Mutating a nanobody against Pseudomonas aldose 1-epimerase

The surface this nanobody covers on Pseudomonas aldose 1-epimerase consists of an exposed beta strand, a neighbouring patch of aromatic and aliphatic side chains, and loops bearing acidic residues. Nothing here is measured in a lab: the structures are computed, and each effect is judged from a model's view of the interface.

Target sequence: MLDWKLIDSRESEEGVSLHWRLQLWDWQVDLHAELGQGMELRLSTSHEDSEPCHFSHALHAYWRISDVAEVALEGLDGAQGYDELSRQACQQQGELRVVGGCQRVFEHAGALQLQDPTWQRKLNIDTGDSTNTVVWHPGSRPLLGVCGSETTGFVRVEAASGSGDAFSLNPGEQVQLKLQASLAG

Starting nanobody: QVQLVESGGGLVQPGGSLRLSCAASGFTFSDFGMNWVRQPPGKGLEWVSGIDSDGGTTTYADSVEGRFTIIRDNDKKMVYLQMTSLKTEDTAVYYCAKDKGIYFLIVSIYGWQISEGQGTQVTVSS

Structure prediction before any mutation:
């Protein structure tokens, strides 16, 4: 519902800088994108309600890939997490591969590498100083606007804070998520 | 001003049932999702269940799924929590909360807010 407004766009030799804003009820949400040699997304959120709210947030980045069955995500080895599909605590062993879907929340932030051998591509992803990395894929379930058999071309890797342990956000207080990506070669 | 008034708590034995009620005022109730949250003794707030603005989608914490049912009545501006198979671990002060979440393809914000108030005490003990 809700109109993101393009506040600013700038072009330079280094790339493109974009700024969108959403205002809804008492929320103000700003999304900044820096696109060039790599990508950086920054999500900033604040509210103007009279009282604090209990809060958590996530930036859902959808990563184009050759086939979800062929890629691997490195950087989570040993990370503690929760598997929302099995509803069990888990600890990641080695690289993460998606089999039949994925909905996992890890106590991890920072560097990851998405490896796509079919495209001969390695993508460095950094979820910054958030509190959680989330990996999500619907499996063969249909999404709105996407046929169920067409879901193999992406995986969602999120920068998130407060997943499962929400925090208090005071009026006028601003919080931020940051997500960066670049090709590794 | 947002006001949420909880009621229906009490003392019940393990395995028992209770139905909590929440009367809402001070905002356009049918525009917002609603949540139940609880505060066990000596602990912080814990999310229990949520329901979207038209009642079409309900969600539950793992610890209560299958035992609790969230229901809303937009005409009466009420939210209910039907609790069954209660356990001692369910002992807490229960609050209803106005959902302030924003959900887009690339962004999720999970926000909820209780009003200043007392909640309703549920005690499950032999």

Residues are numbered sequentially along each chain, not by an antibody scheme. In the starting model, the binder's long third binding loop, CDR3, lies alongside the target strand from His54 to His60 and pairs with it through backbone hydrogen bonds. The binder's Ile102, Phe104, Val107 and Ile109 rest on the hydrophobic patch, while its Lys100 forms a salt bridge with target Asp49. Each mutant is made from and compared with the template, meaning the best design so far.

1. Q: What does I109P, in the middle of the binder's paired stretch, do? A: The modelled interaction gets much weaker, and the template is kept. Ile109 sits against target Trp27, Val29, Thr45 and Phe55, whereas the proline mutant cannot be placed reliably on the target. Proline has no amide hydrogen and restricts the backbone, so it probably distorts the strand as well as giving up some hydrophobic packing.

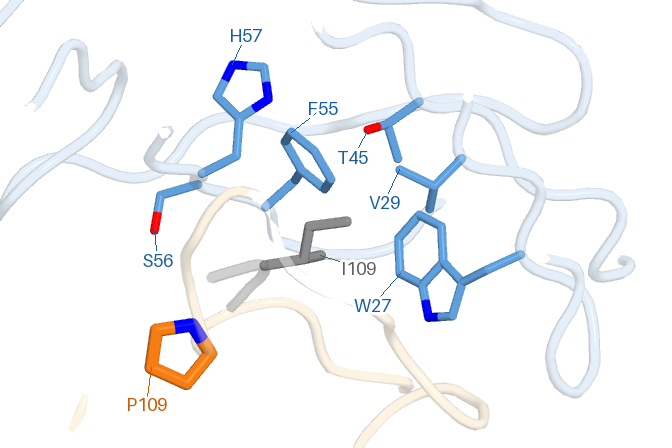
I109P laid onto the template's pose, with the old side chain in gray, the new one in orange, and target Trp27, Val29, Thr45, Phe55, Ser56 and His57 in blue. Here and below, any dashes link polar atoms that lie close in one sampled model; the text counts only contacts that most of the models share.

2. Q: How does I109L fare at the same position? A: Predicted binding is essentially unchanged, so isoleucine stays. Leucine still meets target Trp27, Thr45 and Phe55, though it no longer reaches Val29. This pocket appears to accept a different branching pattern in a hydrophobic side chain of the same size.

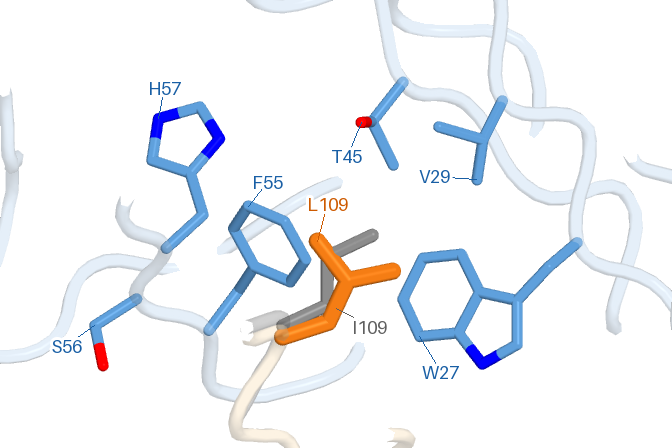
I109L among target Trp27, Val29, Thr45 and Phe55.

3. Q: What happens with the CDR3 double mutant L105D+Y110G? A: The pair is predicted to be tolerated, with no gain, and is not carried forward. Asp105 keeps the backbone hydrogen bond to target His60 but loses leucine's hydrogen bond and packing with target Tyr62. Gly110 pairs with the backbone of target Ser56 just as tyrosine does. Main-chain bonds need no particular side chain, which may be why such drastic chemical changes have so little net effect.

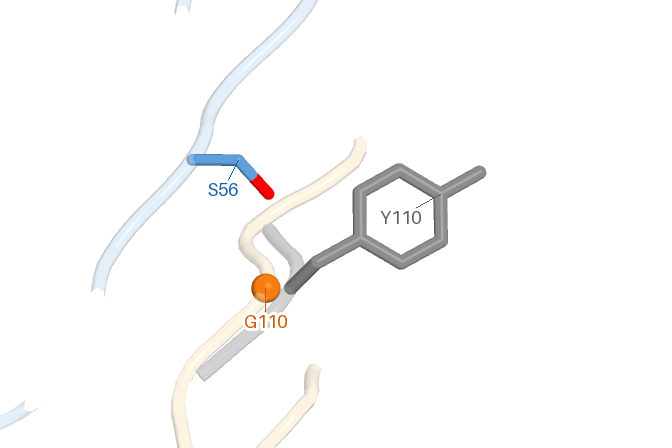
The Y110G mutation beside target Ser56.

4. Q: What comes of G101S, near the start of CDR3? A: Predicted binding is improved, and this mutant becomes the template. Glycine and serine both only graze target Trp25, so direct contact does not explain the gain. Elsewhere, binder Ile102 gains packing with target Trp25 and binder Gln113 with target Glu51, while packing is lost between binder Asp62 and target Arg87 and between binder Ile109 and target Thr45. Serine is less flexible than glycine and may settle the loop into a more suitable shape.

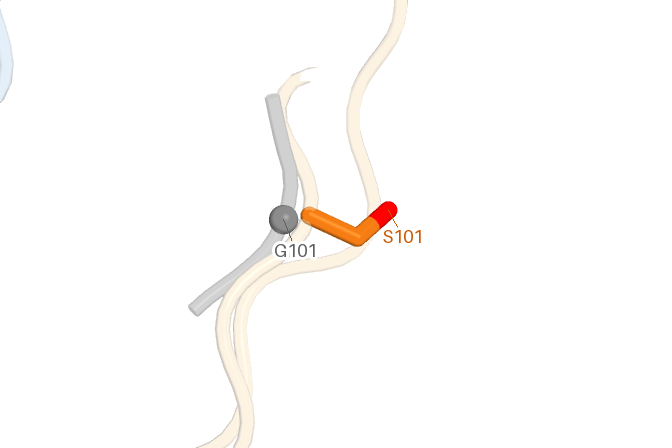
G101S, with no target residue near enough to be drawn.

5. Q: How does the template respond to I106A+Q113T, at opposite ends of the paired stretch? A: The mutant is expected to be a stronger binder, and both mutations are adopted. Ala106 retains isoleucine's backbone pairing with target His60. Gln113 leans on target Glu51 and hydrogen bonds to its backbone, whereas the shorter Thr113 rests against target Cys53. Binder Lys100 also gains packing with target Asp49. A better fit along the acidic loop is plausible, but neither mutation is tested alone, so the credit cannot be assigned.

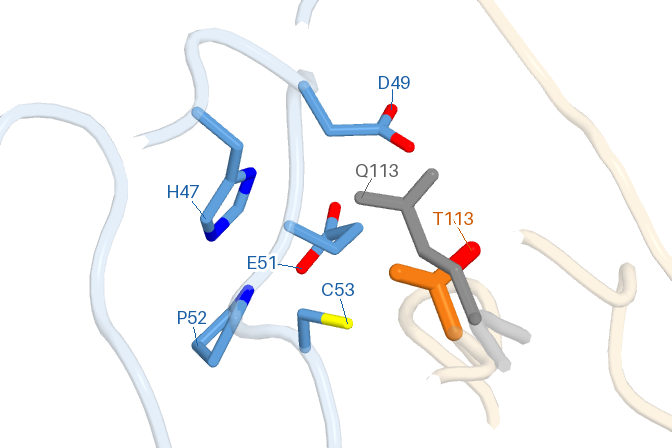
Q113T with target His47, Asp49, Glu51, Pro52 and Cys53.

6. Q: What is the effect of S108N, which exchanges one polar side chain for another within the paired stretch? A: Predicted binding is much weaker, and serine is retained. Asparagine preserves the backbone pairing with target Ala58 but lacks serine's hydrogen bond to target His60. Other binder residues shift too: Leu105 loses its hold on target Tyr62, Ile102 trades target Trp25 for Leu22, and Ile109 picks up target Val29. The missing His60 bond need not be the cause. Asparagine tends to favor turns over strands, so it may disturb how this whole segment lies.

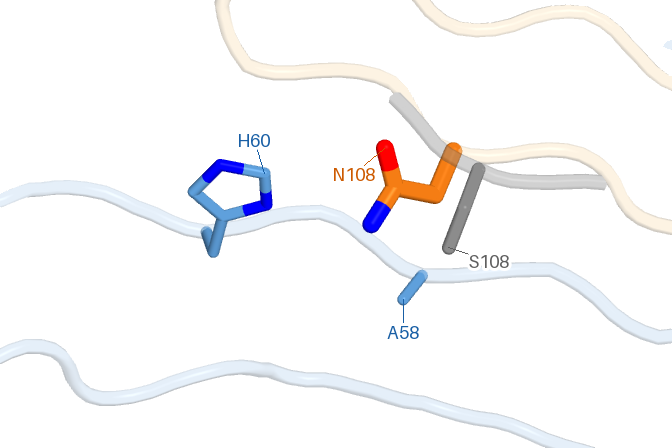
S108N next to target Ala58 and His60.

7. Q: What does W112L, toward the end of CDR3, change? A: The modelled interaction gets stronger, and Leu112 joins the template. The backbone bond with target His54 survives, although tryptophan's packing against that histidine is gone. Binder Lys100 now lies against target Trp25 and Cys53 in place of Asp49, and binder Ile109 reaches target Val29. Binder Thr113 leaves target Cys53, and the salt bridge from binder Glu65 to target Arg87 disappears. One reading is that removing a bulky ring lets the rest of the loop seat itself better.

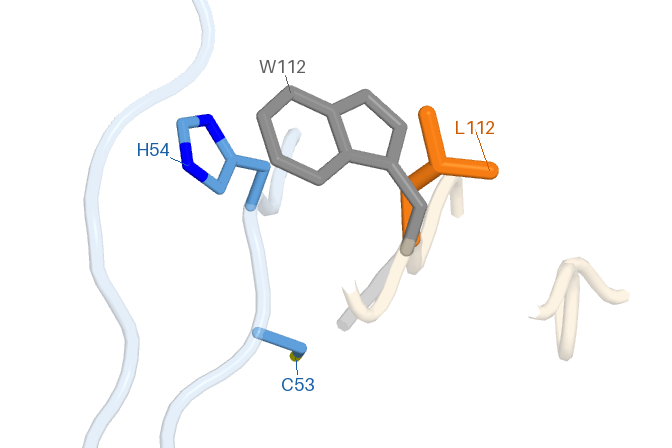
W112L beside target Cys53 and His54.

8. Q: And if the same position becomes methionine, in L112M? A: Predicted binding is about the same, so leucine remains. Both residues make the backbone bond with target His54. Methionine is similar to leucine in size and also lacks a ring, which probably makes the two interchangeable here.

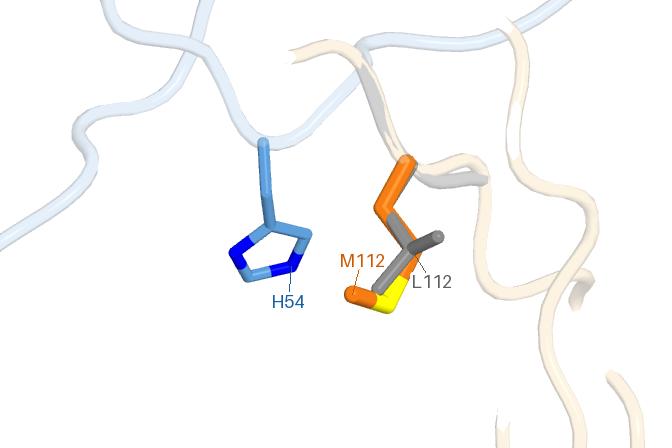
L112M beside target His54.

9. Q: How does K100H, early in CDR3, turn out? A: The mutation is predicted to be damaging and is dropped. In the template, Lys100 forms salt bridges with target Asp26 and Asp49, hydrogen bonds with target His47 and Trp27, and lies along target Trp25, Trp27 and Cys53. Histidine manages only hydrogen bonds to Trp27 and Asp49 and packing with Trp27. Binder Ile109 also loses target Trp27, while binder Ile102 gains target Leu22. Being shorter and mostly neutral, histidine seems a poor substitute for a chain that can pass between hydrophobic groups and deliver a positive charge to the aspartates.

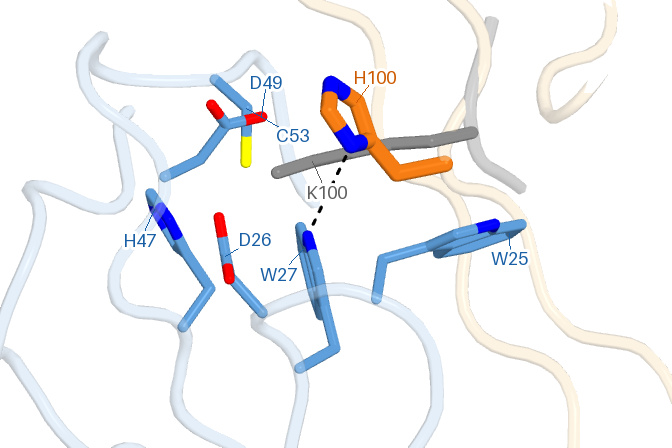
K100H among target Trp25, Asp26, Trp27, His47, Asp49 and Cys53.

10. Q: What follows from L105P, just ahead of the paired stretch? A: This mutation is predicted to be advantageous and enters the template. Leu105 has a backbone hydrogen bond to target His60 and rests on target Tyr62. Proline gives up that packing but has backbone hydrogen bonds to both residues. Its ring may hold the main chain in a shape that suits these bonds, suggesting that the effect of proline depends on the backbone geometry at each position.

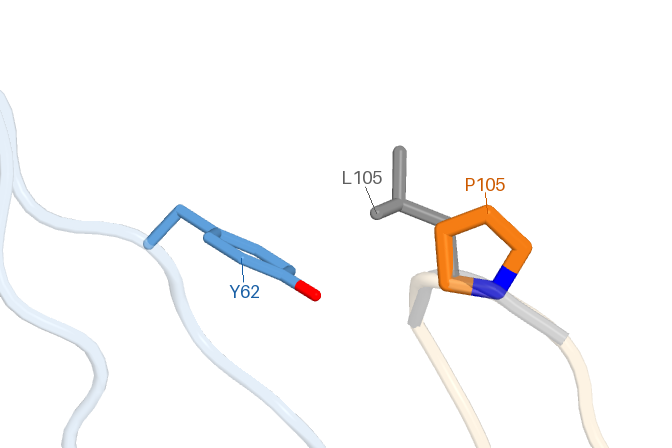
L105P next to target Tyr62.

11. Q: What does proline do a little earlier in the loop, in I102P? A: Predicted binding is sharply reduced, and the template keeps isoleucine. Ile102 nestles against target Trp25 and Trp27, but with proline the model finds no convincing bound arrangement. There are thus no trustworthy new contacts to compare. Poorer cover for the tryptophans, a bent loop, or both could be responsible.

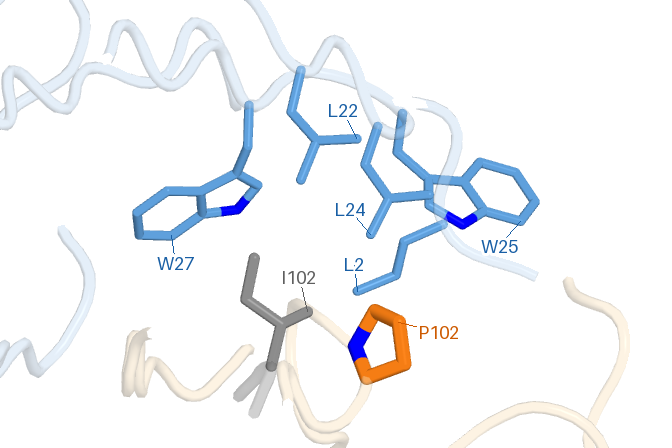
I102P with target Leu2, Leu22, Leu24, Trp25 and Trp27.

12. Q: What happens when A106L puts a larger side chain back at position 106? A: The modelled interaction holds about level, and alanine stays. Leucine makes the same backbone pairing with target His60 as alanine and the original isoleucine. The position appears to contribute mainly through its main chain. This hints that smaller size here was not the source of the gain in mutant 5, although leucine is not an exact stand-in for isoleucine.

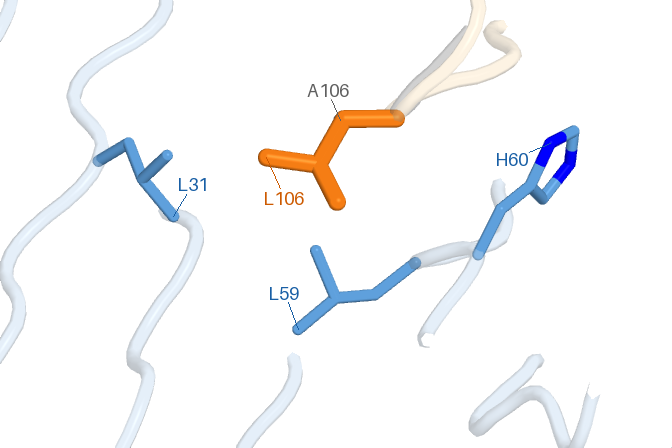
A106L near target Leu31, Leu59 and His60.

13. Q: How does D31M, in the first binding loop, affect the design? A: It is expected to be a far weaker binder, so Asp31 is kept. The aspartate only brushes target Trp25, yet the methionine mutant has no dependable placement on the target. The contacts do not explain this. Asp31 might support the shape of the binder's own loops, but that is conjecture.

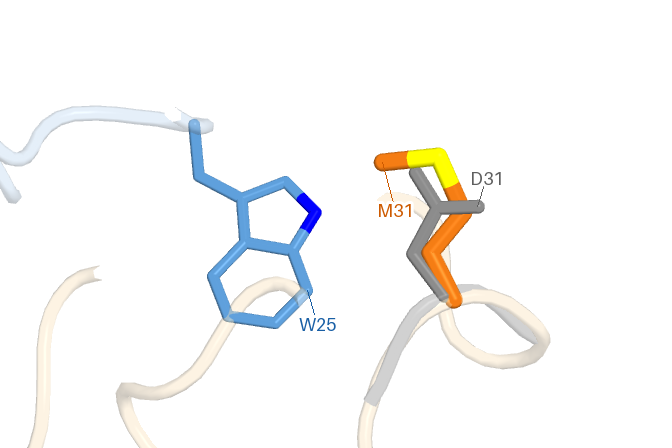
D31M laid onto the template's pose, near target Trp25.

14. Q: What is the result of V107A, within the paired stretch? A: Predicted binding is largely unchanged, and valine is retained. Val107 touches target Trp4 and Leu43, while alanine reaches only Leu43. Binder Thr113 also loses its packing with target Glu51. Filling this part of the hydrophobic patch completely seems unnecessary when the rest of the strand is in place.

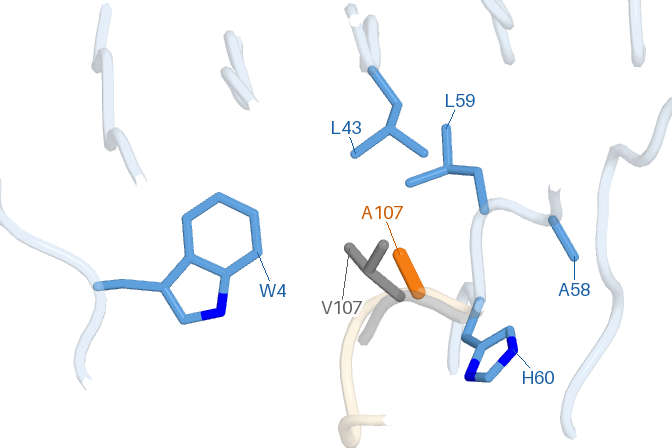
V107A with target Trp4, Leu43, Ala58, Leu59 and His60.

15. Q: How does L112F compare with the template? A: Predicted binding is weaker, and leucine stays. Phenylalanine keeps the backbone bond with target His54 and adds packing against it, as tryptophan did. However, binder Tyr110 loses its packing with target His54 and Phe55, and binder Lys100 loses target Cys53. Both aromatic residues tried here fare worse than leucine, while methionine matches it, so a ring may win its own contact at the expense of its neighbours.

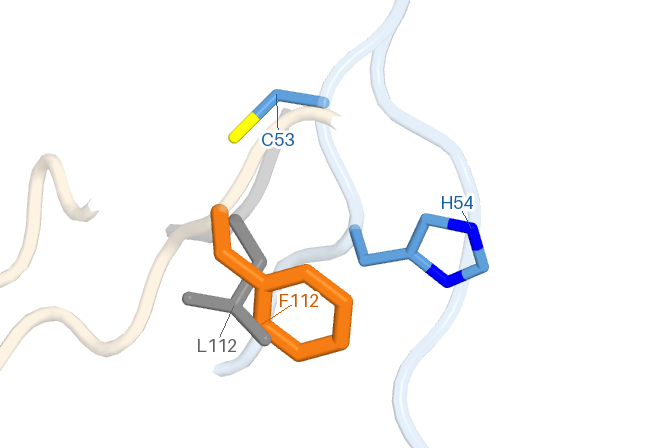
L112F beside target Cys53 and His54.

16. Q: What does a long, charged side chain do at position 108, in S108K? A: It is predicted to be tolerated, without improvement, so the template is unchanged. Lysine keeps the backbone pairing with target Ala58 and loses the hydrogen bond to target His60, just as asparagine did. That bond therefore looks dispensable, and the large drop with S108N more likely reflects something particular to asparagine, such as its backbone preferences.

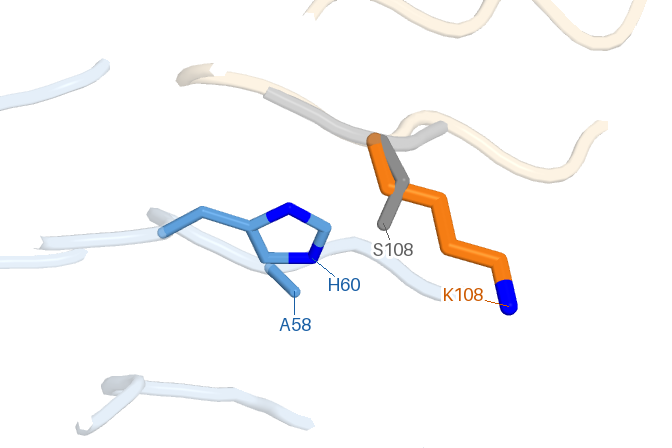
S108K next to target Ala58 and His60.

The best design overall is mutant 10, which carries G101S+L105P+I106A+W112L+Q113T. Its predicted binding is much stronger than that of the starting nanobody, and its interface is modelled with confidence.

Final nanobody: QVQLVESGGGLVQPGGSLRLSCAASGFTFSDFGMNWVRQPPGKGLEWVSGIDSDGGTTTYADSVEGRFTIIRDNDKKMVYLQMTSLKTEDTAVYYCAKDKSIYFPAVSIYGLTISEGQGTQVTVSS

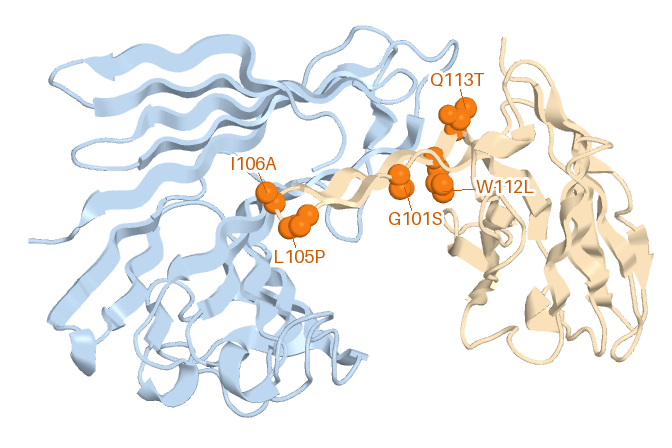
The whole final complex, with the target in pale blue, the binder in pale orange, and side chains that differ from the start as orange spheres.

The predictions favor a binder that extends the target's sheet, with binder positions 106, 108, 110 and 112 pairing through their backbones with target His60, Ala58, Ser56 and His54. Side chains along this stretch have some freedom: alanine or leucine suits 106, serine or lysine suits 108, and leucine or methionine suits 112. Around it, the models prefer Ser101 and Pro105, probably for loop shape, while Thr113 is supported only in combination with Ala106.

They also favor a long, positive side chain at 100 to reach target Asp26 and Asp49, isoleucine at 102 against target Trp25 and Trp27, and isoleucine or leucine at 109 against target Trp27, Thr45 and Phe55. Position 107 can be as small as alanine. The changes they advise against are proline at 102 or 109, asparagine at 108, histidine at 100, an aromatic ring at 112, and methionine in place of the binder's Asp31.